An antibody Fv against a Pseudomonadota GTP-binding protein

The starting design is an antibody Fv that sits across a mostly helical face of a GTP-binding protein from Pseudomonadota.

Target: MPLEHHPLNREFPEFKDTMRSLLQSDAHFARLAGEYQTLDSRIYEVEDGNQALDDSVLHGLKVQRVALKDEIARILKGAKG

Starting design: VH: QVQLQESGPGLVKPSETLSLTCTVSGFPVSHEMLHWVRQAPGKGLEWLGVIALRDLELYNTPFTSRLTISVDTSKNQFSLKLSSVTAADTAVYYCARTEPNLFMHWGQGTLVTVSS VL: EIVLTQSPDFQSVTPKEKVTITCRASQSIDDKLHWYQQKPDQSPKLLIKHASTLESGIPSRFSGSGSGTDFTLTINSLEAEDAATYYCQQSWIYPLTFGQGTKLEIK

Predicted structure:
Amino acid sequence: MPLEHHPLNREFPEFKDTMRSLLQSDAHFARLAGEYQTLDSRIYEVEDGNQALDDSVLHGLKVQRVALKDEIARILKGAKG
Amino acid sequence: QVQLQESGPGLVKPSETLSLTCTVSGFPVSHEMLHWVRQAPGKGLEWLGVIALRDLELYNTPFTSRLTISVDTSKNQFSLKLSSVTAADTAVYYCARTEPNLFMHWGQGTLVTVSS
Amino acid sequence: EIVLTQSPDFQSVTPKEKVTITCRASQSIDDKLHWYQQKPDQSPKLLIKHASTLESGIPSRFSGSGSGTDFTLTINSLEAEDAATYYCQQSWIYPLTFGQGTKLEIK
């Protein structure tokens, strides 16, 4: 069984409407969300076995995903008010 | 190998609902940002909307009241429903995938004609 | 929403000539402008991403330039197979939008 994705609306379920609004109003948020989605998909493909990566490189990608998620969380919480 | 293929009725009567399905292979639909784009005969490309993250939908402003995009993960498909159609909705409809926000993969397109 | 205005709408061109197509955005979009080629009865095909980066597999006679609001697609030495309609598309902010298209014909 492949591992589950960490999609943004699962990570921030109470912010669905806020995300929809920011995608249309905040270009910085739109880029961060896209970067997170691309990175999450890459990590998933490696862990699912469809792509091979060194363990230390995979760890670095996971750290990067956490950093993107934290920045996205900060923006979402600030916008929801 | 990523492939997208549109399917559905080629003819829809005015005031009814246009319904299309995009069958996807080479990637799970739950992992991607999946779009519908249309092109009226002899006209340009018009973005209709996206479904991201399984159930985060965003629609182009003129379509917010008529358009529904949804995902069926068990069939690896996503779909479009456009209600209350008129002749102005006659177009070739494309499903497409982006990486990120770049339209890298397109279906072949399917012509839908709205006529009595 | 961001309006993209292409120029010209149509151009009849001779093989081996240099062709220039422009796209103007209604507000700054940095380098988030992409170019597509569409031949009759075919899906669009990505040519240039992020204003100037050539997509893999695309001939080097295609190039793009610009940032902010003014962008240019250039075909250096047009070939017969380049007869098509060309679209710009912005990915700066939703809704995603396309230019109205520029049709190139060979003559």

Structures and outcomes are computed rather than measured, with each effect drawn from a comparison of predicted interfaces. HC and LC mark the binder's heavy and light chains, and unprefixed residues belong to the target. Numbering is sequential along each chain.

HC His31 lies against His5 and Tyr44. In CDR-H2, HC Leu53, HC Leu56 and HC Leu58 provide packing, while HC Glu57 forms salt bridges with Lys16 and Arg20. The light chain covers Leu23 through Ala27 and reaches Arg31. Each mutant is built on and compared with the template, the best design so far.

The first mutant changes HC histidine 31 to leucine, HC aspartate 55 to tryptophan and LC tyrosine 94 to lysine. The old residues hydrogen bond to His5, Asn9 and the Leu23 backbone, respectively. This variant shows greatly reduced predicted binding. It has no reliable placement on the target, and the loss cannot be assigned to any one change.

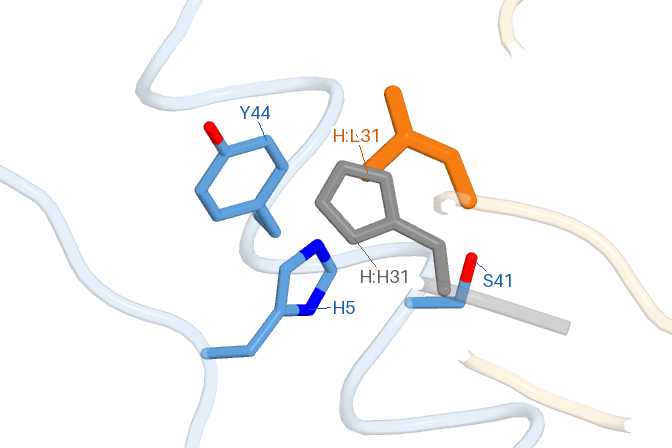
HC histidine 31 (gray) to leucine (orange), with the target's His5, Ser41 and Tyr44 in blue. Dashes in these pictures mark polar contacts in a single prediction; the text follows the consensus of the predictions, so the two can differ.

HC glutamate 32 to tyrosine replaces a residue that only grazes Gln37. The predicted effect is to reduce binding sharply. The modelled complex is too uncertain to show why.

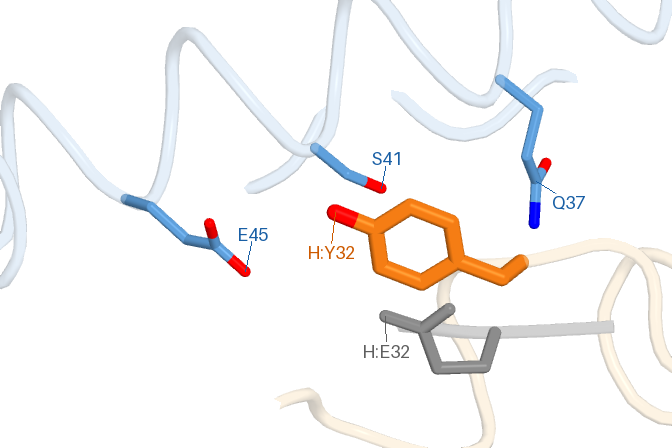
HC glutamate 32 to tyrosine, near Gln37, Ser41 and Glu45.

The next mutant combines HC histidine 31 to tyrosine, LC tryptophan 92 to phenylalanine and LC tyrosine 94 to phenylalanine. The histidine touches His5 and Tyr44, the tryptophan Ala27 and Arg31, and the tyrosine Leu23 and Gln24. The model suggests that these changes leave affinity far lower than before. No dependable pose emerges, and their effects cannot be separated.

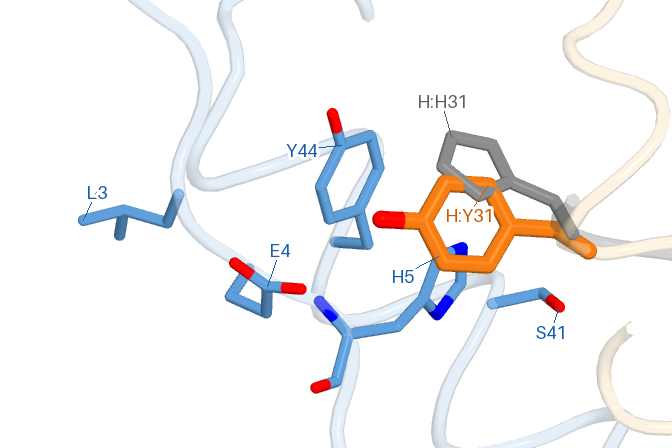
HC histidine 31 to tyrosine, laid onto the template's pose beside His5, Ser41 and Tyr44.

HC histidine 31 to tyrosine is then combined with LC lysine 32 to glutamine and LC isoleucine 93 to valine. The lysine rests on Arg31, and the isoleucine spans Leu23 through Ala27. Against the template, predicted binding is judged better, and all three changes are carried forward. HC Tyr31 keeps the histidine's contacts and adds packing and a backbone hydrogen bond at Ser41, while HC Phe27 reaches Glu45. LC Gln32 only brushes Arg31, and LC Val93 gives up Leu23. The added heavy-chain contacts may account for the gain, but this mutant isolates none of its changes.

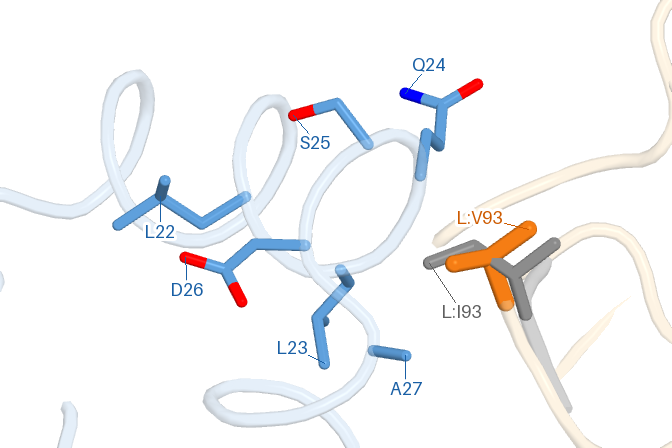
LC isoleucine 93 to valine, beside Leu22 through Ala27.

LC valine 93 to threonine alters a side chain lying along Gln24 through Ala27. The variant shows much weaker computed binding and cannot be placed with confidence. Threonine has nearly valine's shape, with a hydroxyl in place of a methyl. Since isoleucine and valine both pack here, the site probably needs a nonpolar surface.

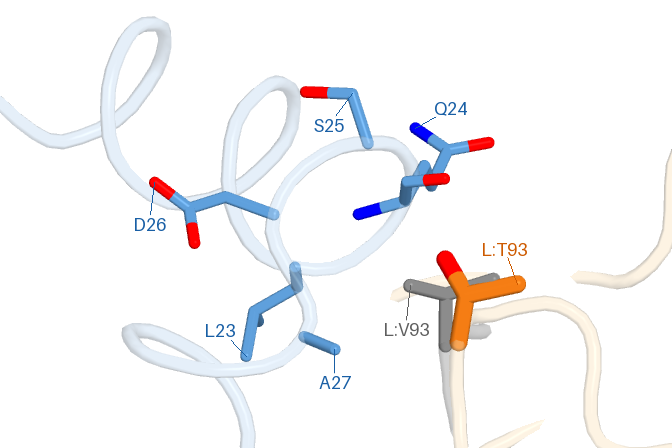
LC valine 93 to threonine, laid onto the template's pose beside Leu23 through Ala27.

HC phenylalanine 27 to tyrosine adds a hydroxyl to the ring that touches Glu45. It does essentially nothing to predicted binding, so the phenylalanine stays. The tyrosine keeps Glu45, contacts Ser41 and hydrogen bonds to its backbone. That bond may only repay the cost of taking the hydroxyl out of water.

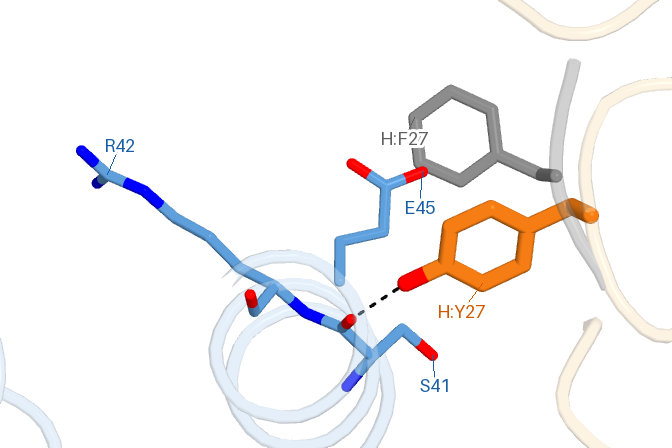
HC phenylalanine 27 to tyrosine, with Ser41, Arg42 and Glu45.

LC tyrosine 94 to histidine replaces a residue that lies on Leu23 and Gln24 and shares a backbone hydrogen bond with Leu23. The model suggests that affinity ends up far lower. There is no trustworthy pose to inspect, though a smaller, more polar ring may support this loop less well.

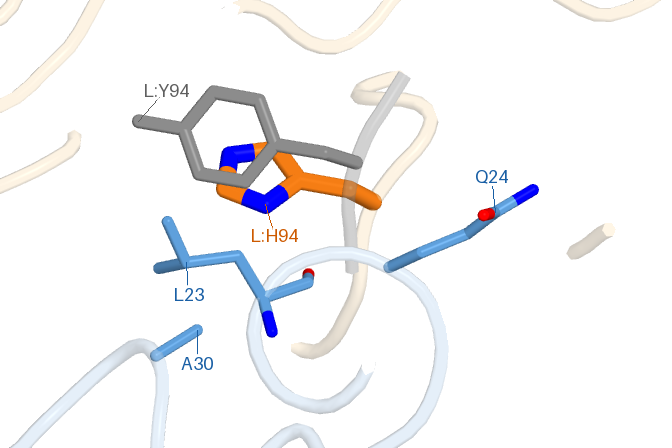
LC tyrosine 94 to histidine, with Leu23, Gln24 and Ala30.

HC glutamate 32 to glutamine removes the charge from a side chain just within reach of Gln37 and Ser41. Predicted binding is judged equivalent, and the template stands. The glutamine makes no lasting target contact, which suggests that the charge contributes little in this template.

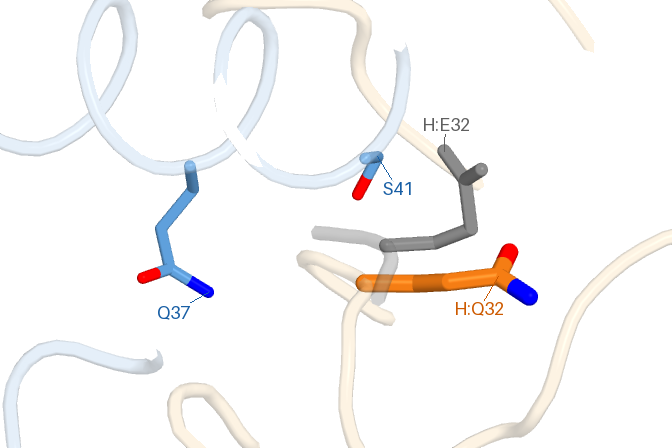
HC glutamate 32 to glutamine, near Gln37 and Ser41.

HC tyrosine 31 to lysine replaces the ring that contacts His5, Ser41 and Tyr44. The variant shows about the same predicted binding, and the tyrosine is kept. The lysine still touches Ser41, makes a backbone hydrogen bond to Gln37 and forms a salt bridge with Glu45. These interactions plausibly offset the loss of His5 and Tyr44.

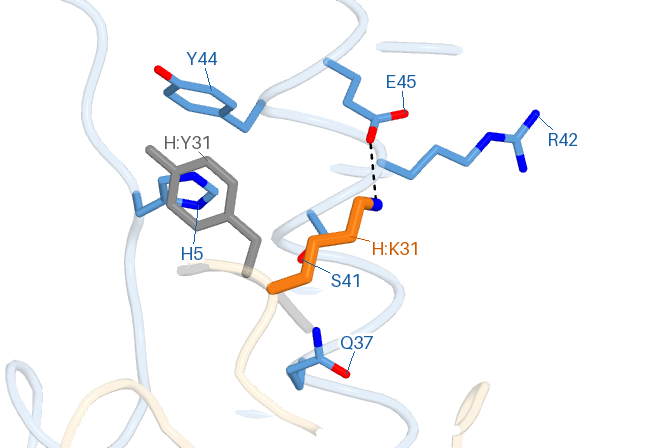
HC tyrosine 31 to lysine, among His5, Gln37, Ser41, Tyr44 and Glu45.

HC proline 100 to phenylalanine changes a CDR-H3 residue that sits on Gly34. Its computed effect is to improve binding, and this mutant becomes the template. The phenylalanine lies against Glu35 and Thr38, with a backbone hydrogen bond to Thr38. In CDR-H1, HC Pro28 gains Tyr44, HC Tyr31 gains Pro7, and HC Glu32 hydrogen bonds to Ser41. The larger ring probably covers more of the helix, and removing proline may free the backbone to bond.

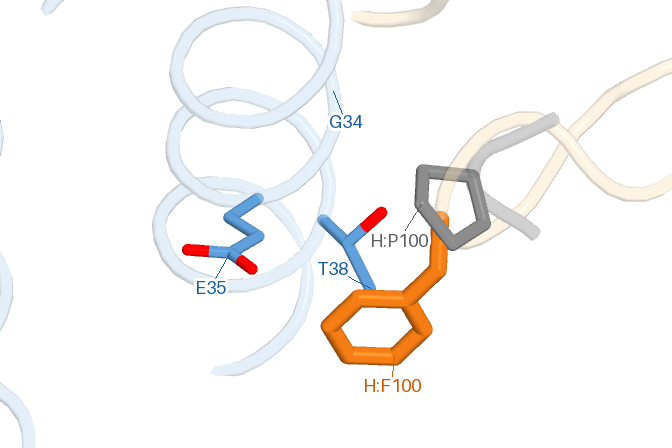
HC proline 100 to phenylalanine, against Gly34, Glu35 and Thr38.

HC glutamate 32 to tyrosine is tried on this template, where the glutamate bonds to Ser41. The model suggests that it leaves affinity lower than before. The tyrosine touches Ser41 and hydrogen bonds to Glu45, while HC Tyr31 shifts from Pro7 to Tyr44 and HC Pro28 loses Tyr44. The bulky ring appears to rearrange its loop, which may be costly in this setting.

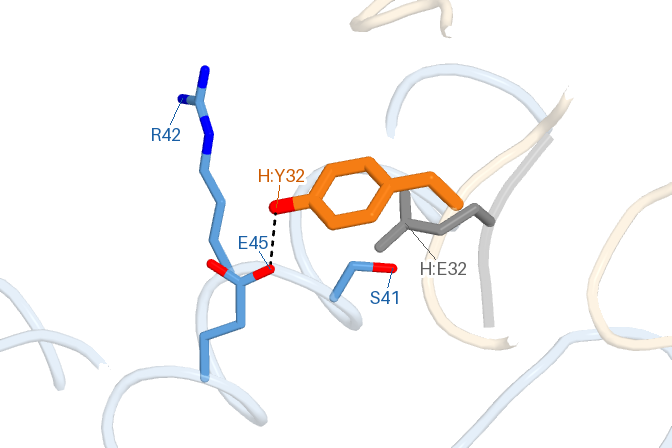
HC glutamate 32 to tyrosine, with Ser41, Arg42 and Glu45.

HC leucine 56 to aspartate puts an acid where the leucine leans on Lys16 and Arg20. Predicted binding is judged far worse than the template's. The Fv adopts a different pose, in which the aspartate pairs with Arg65 and Lys69 and touches Val66. Despite their positive tips, Lys16 and Arg20 have long hydrocarbon stems, and these likely suit leucine better than a short acid.

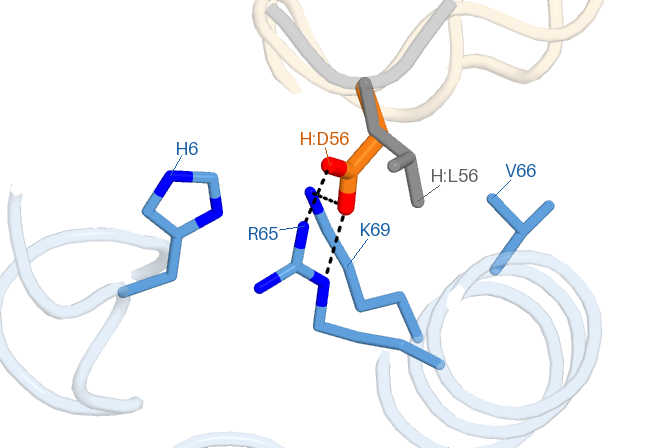
HC leucine 56 to aspartate, with the old binder laid onto the new pose near Arg65, Val66 and Lys69.

LC leucine 96 to tryptophan enlarges a residue with no persistent target contact. The variant shows improved predicted binding and becomes the template. The tryptophan makes no stable contact with the target either, but HC Asp55 gains a salt bridge to Lys16 and HC Met33 leaves Gln37. The benefit seems indirect, perhaps arising from how the two chains pack together beneath the loops.

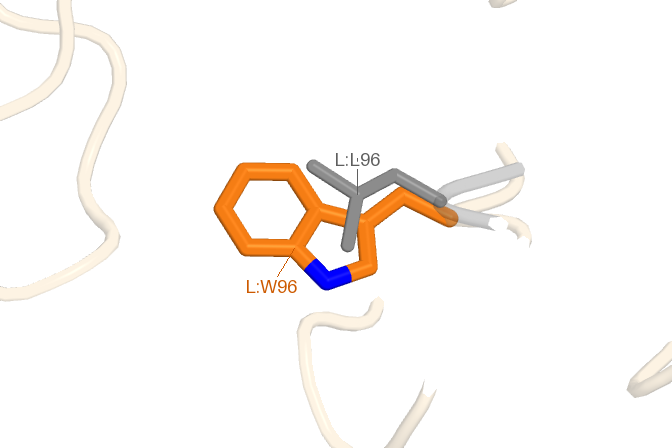
LC leucine 96 to tryptophan, with no target residue close enough to be drawn.

HC glutamate 32 to tyrosine is repeated with LC Trp96 in place, again replacing a hydrogen bond partner of Ser41. It does essentially nothing to modelled binding, and the glutamate stays. As before, the tyrosine contacts Ser41 and Glu45, and HC Tyr31 trades Pro7 for Tyr44. This time HC Tyr31 also hydrogen bonds to Tyr44 and HC Met33 regains Gln37, while CDR-H2 loses contacts at Asn9 and Met19. The cost of this change apparently depends on the surrounding design.

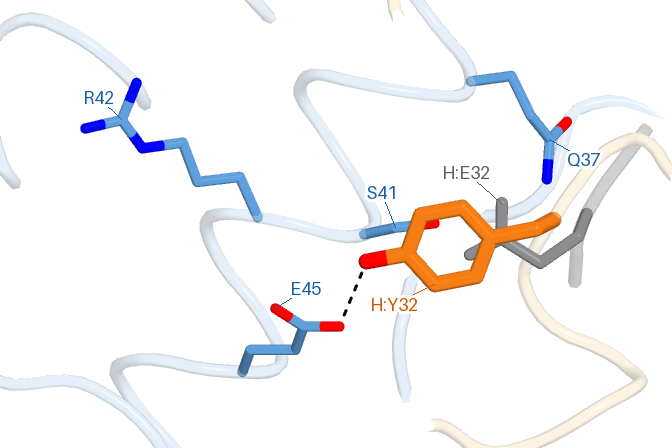
HC glutamate 32 to tyrosine, beside Gln37, Ser41, Arg42 and Glu45.

HC phenylalanine 100 to tyrosine extends a ring now touching Glu35, Thr38 and Arg42. The model suggests that affinity stays about where it was, so the template is retained. The tyrosine preserves the Glu35 and Thr38 contacts, including the backbone bond, but leaves Arg42, as does the salt bridge from HC Glu99. The contacts common to both rings are probably the ones that matter most.

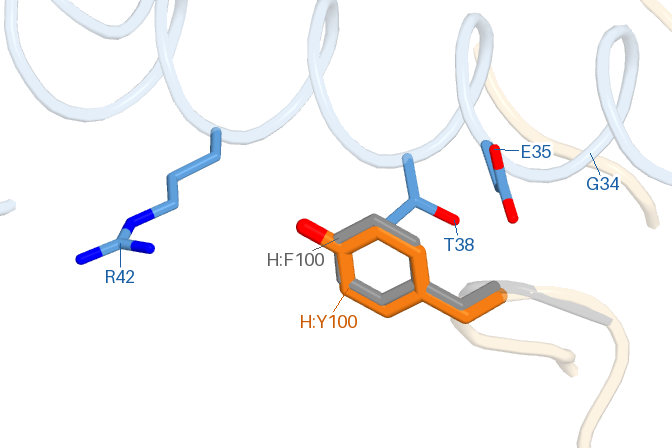
HC phenylalanine 100 to tyrosine, with Gly34, Glu35, Thr38 and Arg42.

LC tyrosine 94 to histidine is tried on the current template, where the tyrosine still contacts Leu23 and Gln24. Predicted binding is judged worse. The histidine keeps those contacts and adds a hydrogen bond to the Leu23 backbone, so the local picture does not explain the drop. Farther off, HC Asp55 loses its salt bridge with Lys16, which may contribute.

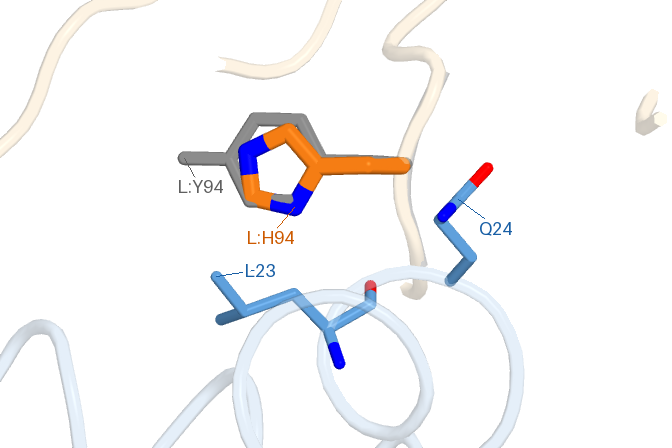
LC tyrosine 94 to histidine, against Leu23 and Gln24.

LC glutamine 32 to lysine puts the starting residue back where glutamine only skims Arg31. The variant shows improved computed binding and is carried forward. The lysine lies against Arg31, HC Phe100 reaches Leu39, and HC Asn101 meets Gly34. HC Asp55 moves its backbone hydrogen bond from Lys16 to Arg20, while heavy-chain contacts at Ala33 and Asn9 lapse. Packing between the long lysine and arginine side chains may outweigh their like charges.

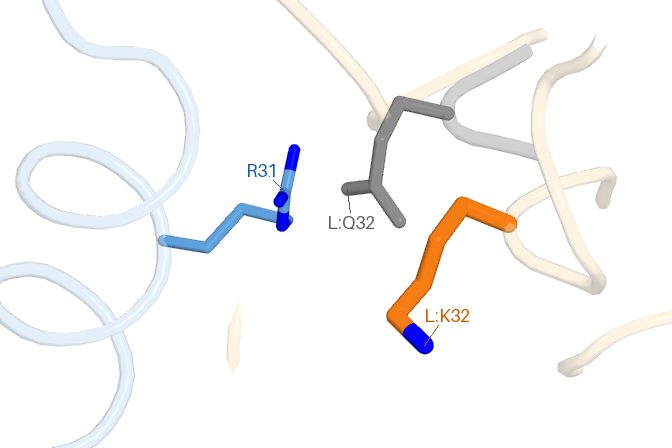
LC glutamine 32 to lysine, beside Arg31.

HC tyrosine 31 to histidine puts the starting residue back where tyrosine touches His5 and Pro7 and makes a backbone hydrogen bond to Ser41. The predicted effect is to reduce binding, so the tyrosine stays. The histidine keeps His5 and Pro7, but the backbone bond moves to Gln37. Lysine made that same switch without penalty while touching Ser41 and pairing with Glu45, so histidine may simply lack such compensation.

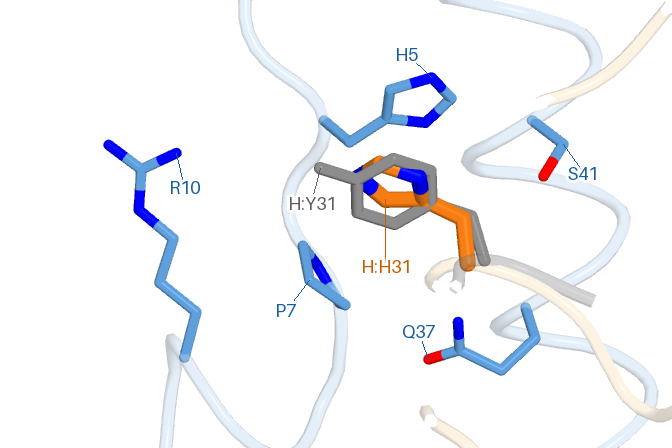
HC tyrosine 31 to histidine, among His5, Pro7, Gln37 and Ser41.

The best design overall carries HC Tyr31, HC Phe100, LC Val93 and LC Trp96, with LC Lys32 as at the start. It is predicted to bind far better than the starting design, and its interface is modelled with confidence.

Final design: VH: QVQLQESGPGLVKPSETLSLTCTVSGFPVSYEMLHWVRQAPGKGLEWLGVIALRDLELYNTPFTSRLTISVDTSKNQFSLKLSSVTAADTAVYYCARTEFNLFMHWGQGTLVTVSS VL: EIVLTQSPDFQSVTPKEKVTITCRASQSIDDKLHWYQQKPDQSPKLLIKHASTLESGIPSRFSGSGSGTDFTLTINSLEAEDAATYYCQQSWVYPWTFGQGTKLEIK

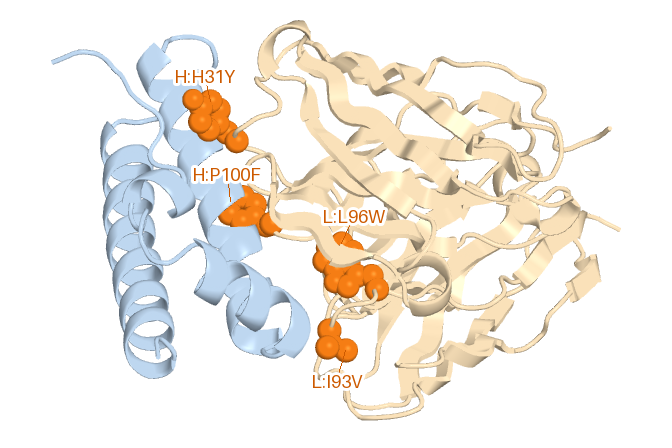
The final complex, with the target pale blue, the binder pale orange and the side chains that differ from the start as orange spheres.

The predictions favor an aromatic ring at HC 100, either phenylalanine or tyrosine, lying on Glu35 and Thr38. At HC 31 they favor a residue that engages Ser41: tyrosine does better than histidine, and lysine matches tyrosine in the template where they were compared. At Lys16 and Arg20, the favored design has nonpolar packing from HC Leu56, flanked by salt bridges from HC Asp55 and HC Glu57, although neither acid was tested alone. On the light chain, the preferences are lysine at LC 32, which joins LC Trp92 against Arg31, a nonpolar branched residue at LC 93 by Ala27, tyrosine at LC 94, and tryptophan at LC 96 behind the contact surface.

The predictions argue against aspartate at HC 56, threonine at LC 93 and histidine at LC 94. Tyrosine at HC 32 ranges from very costly to neutral, and extra hydroxyls at HC 27 and HC 100 bring no expected gain. On this face, they favor preserving and extending nonpolar packing, and a new hydrogen bond alone is a poor guide to a better design.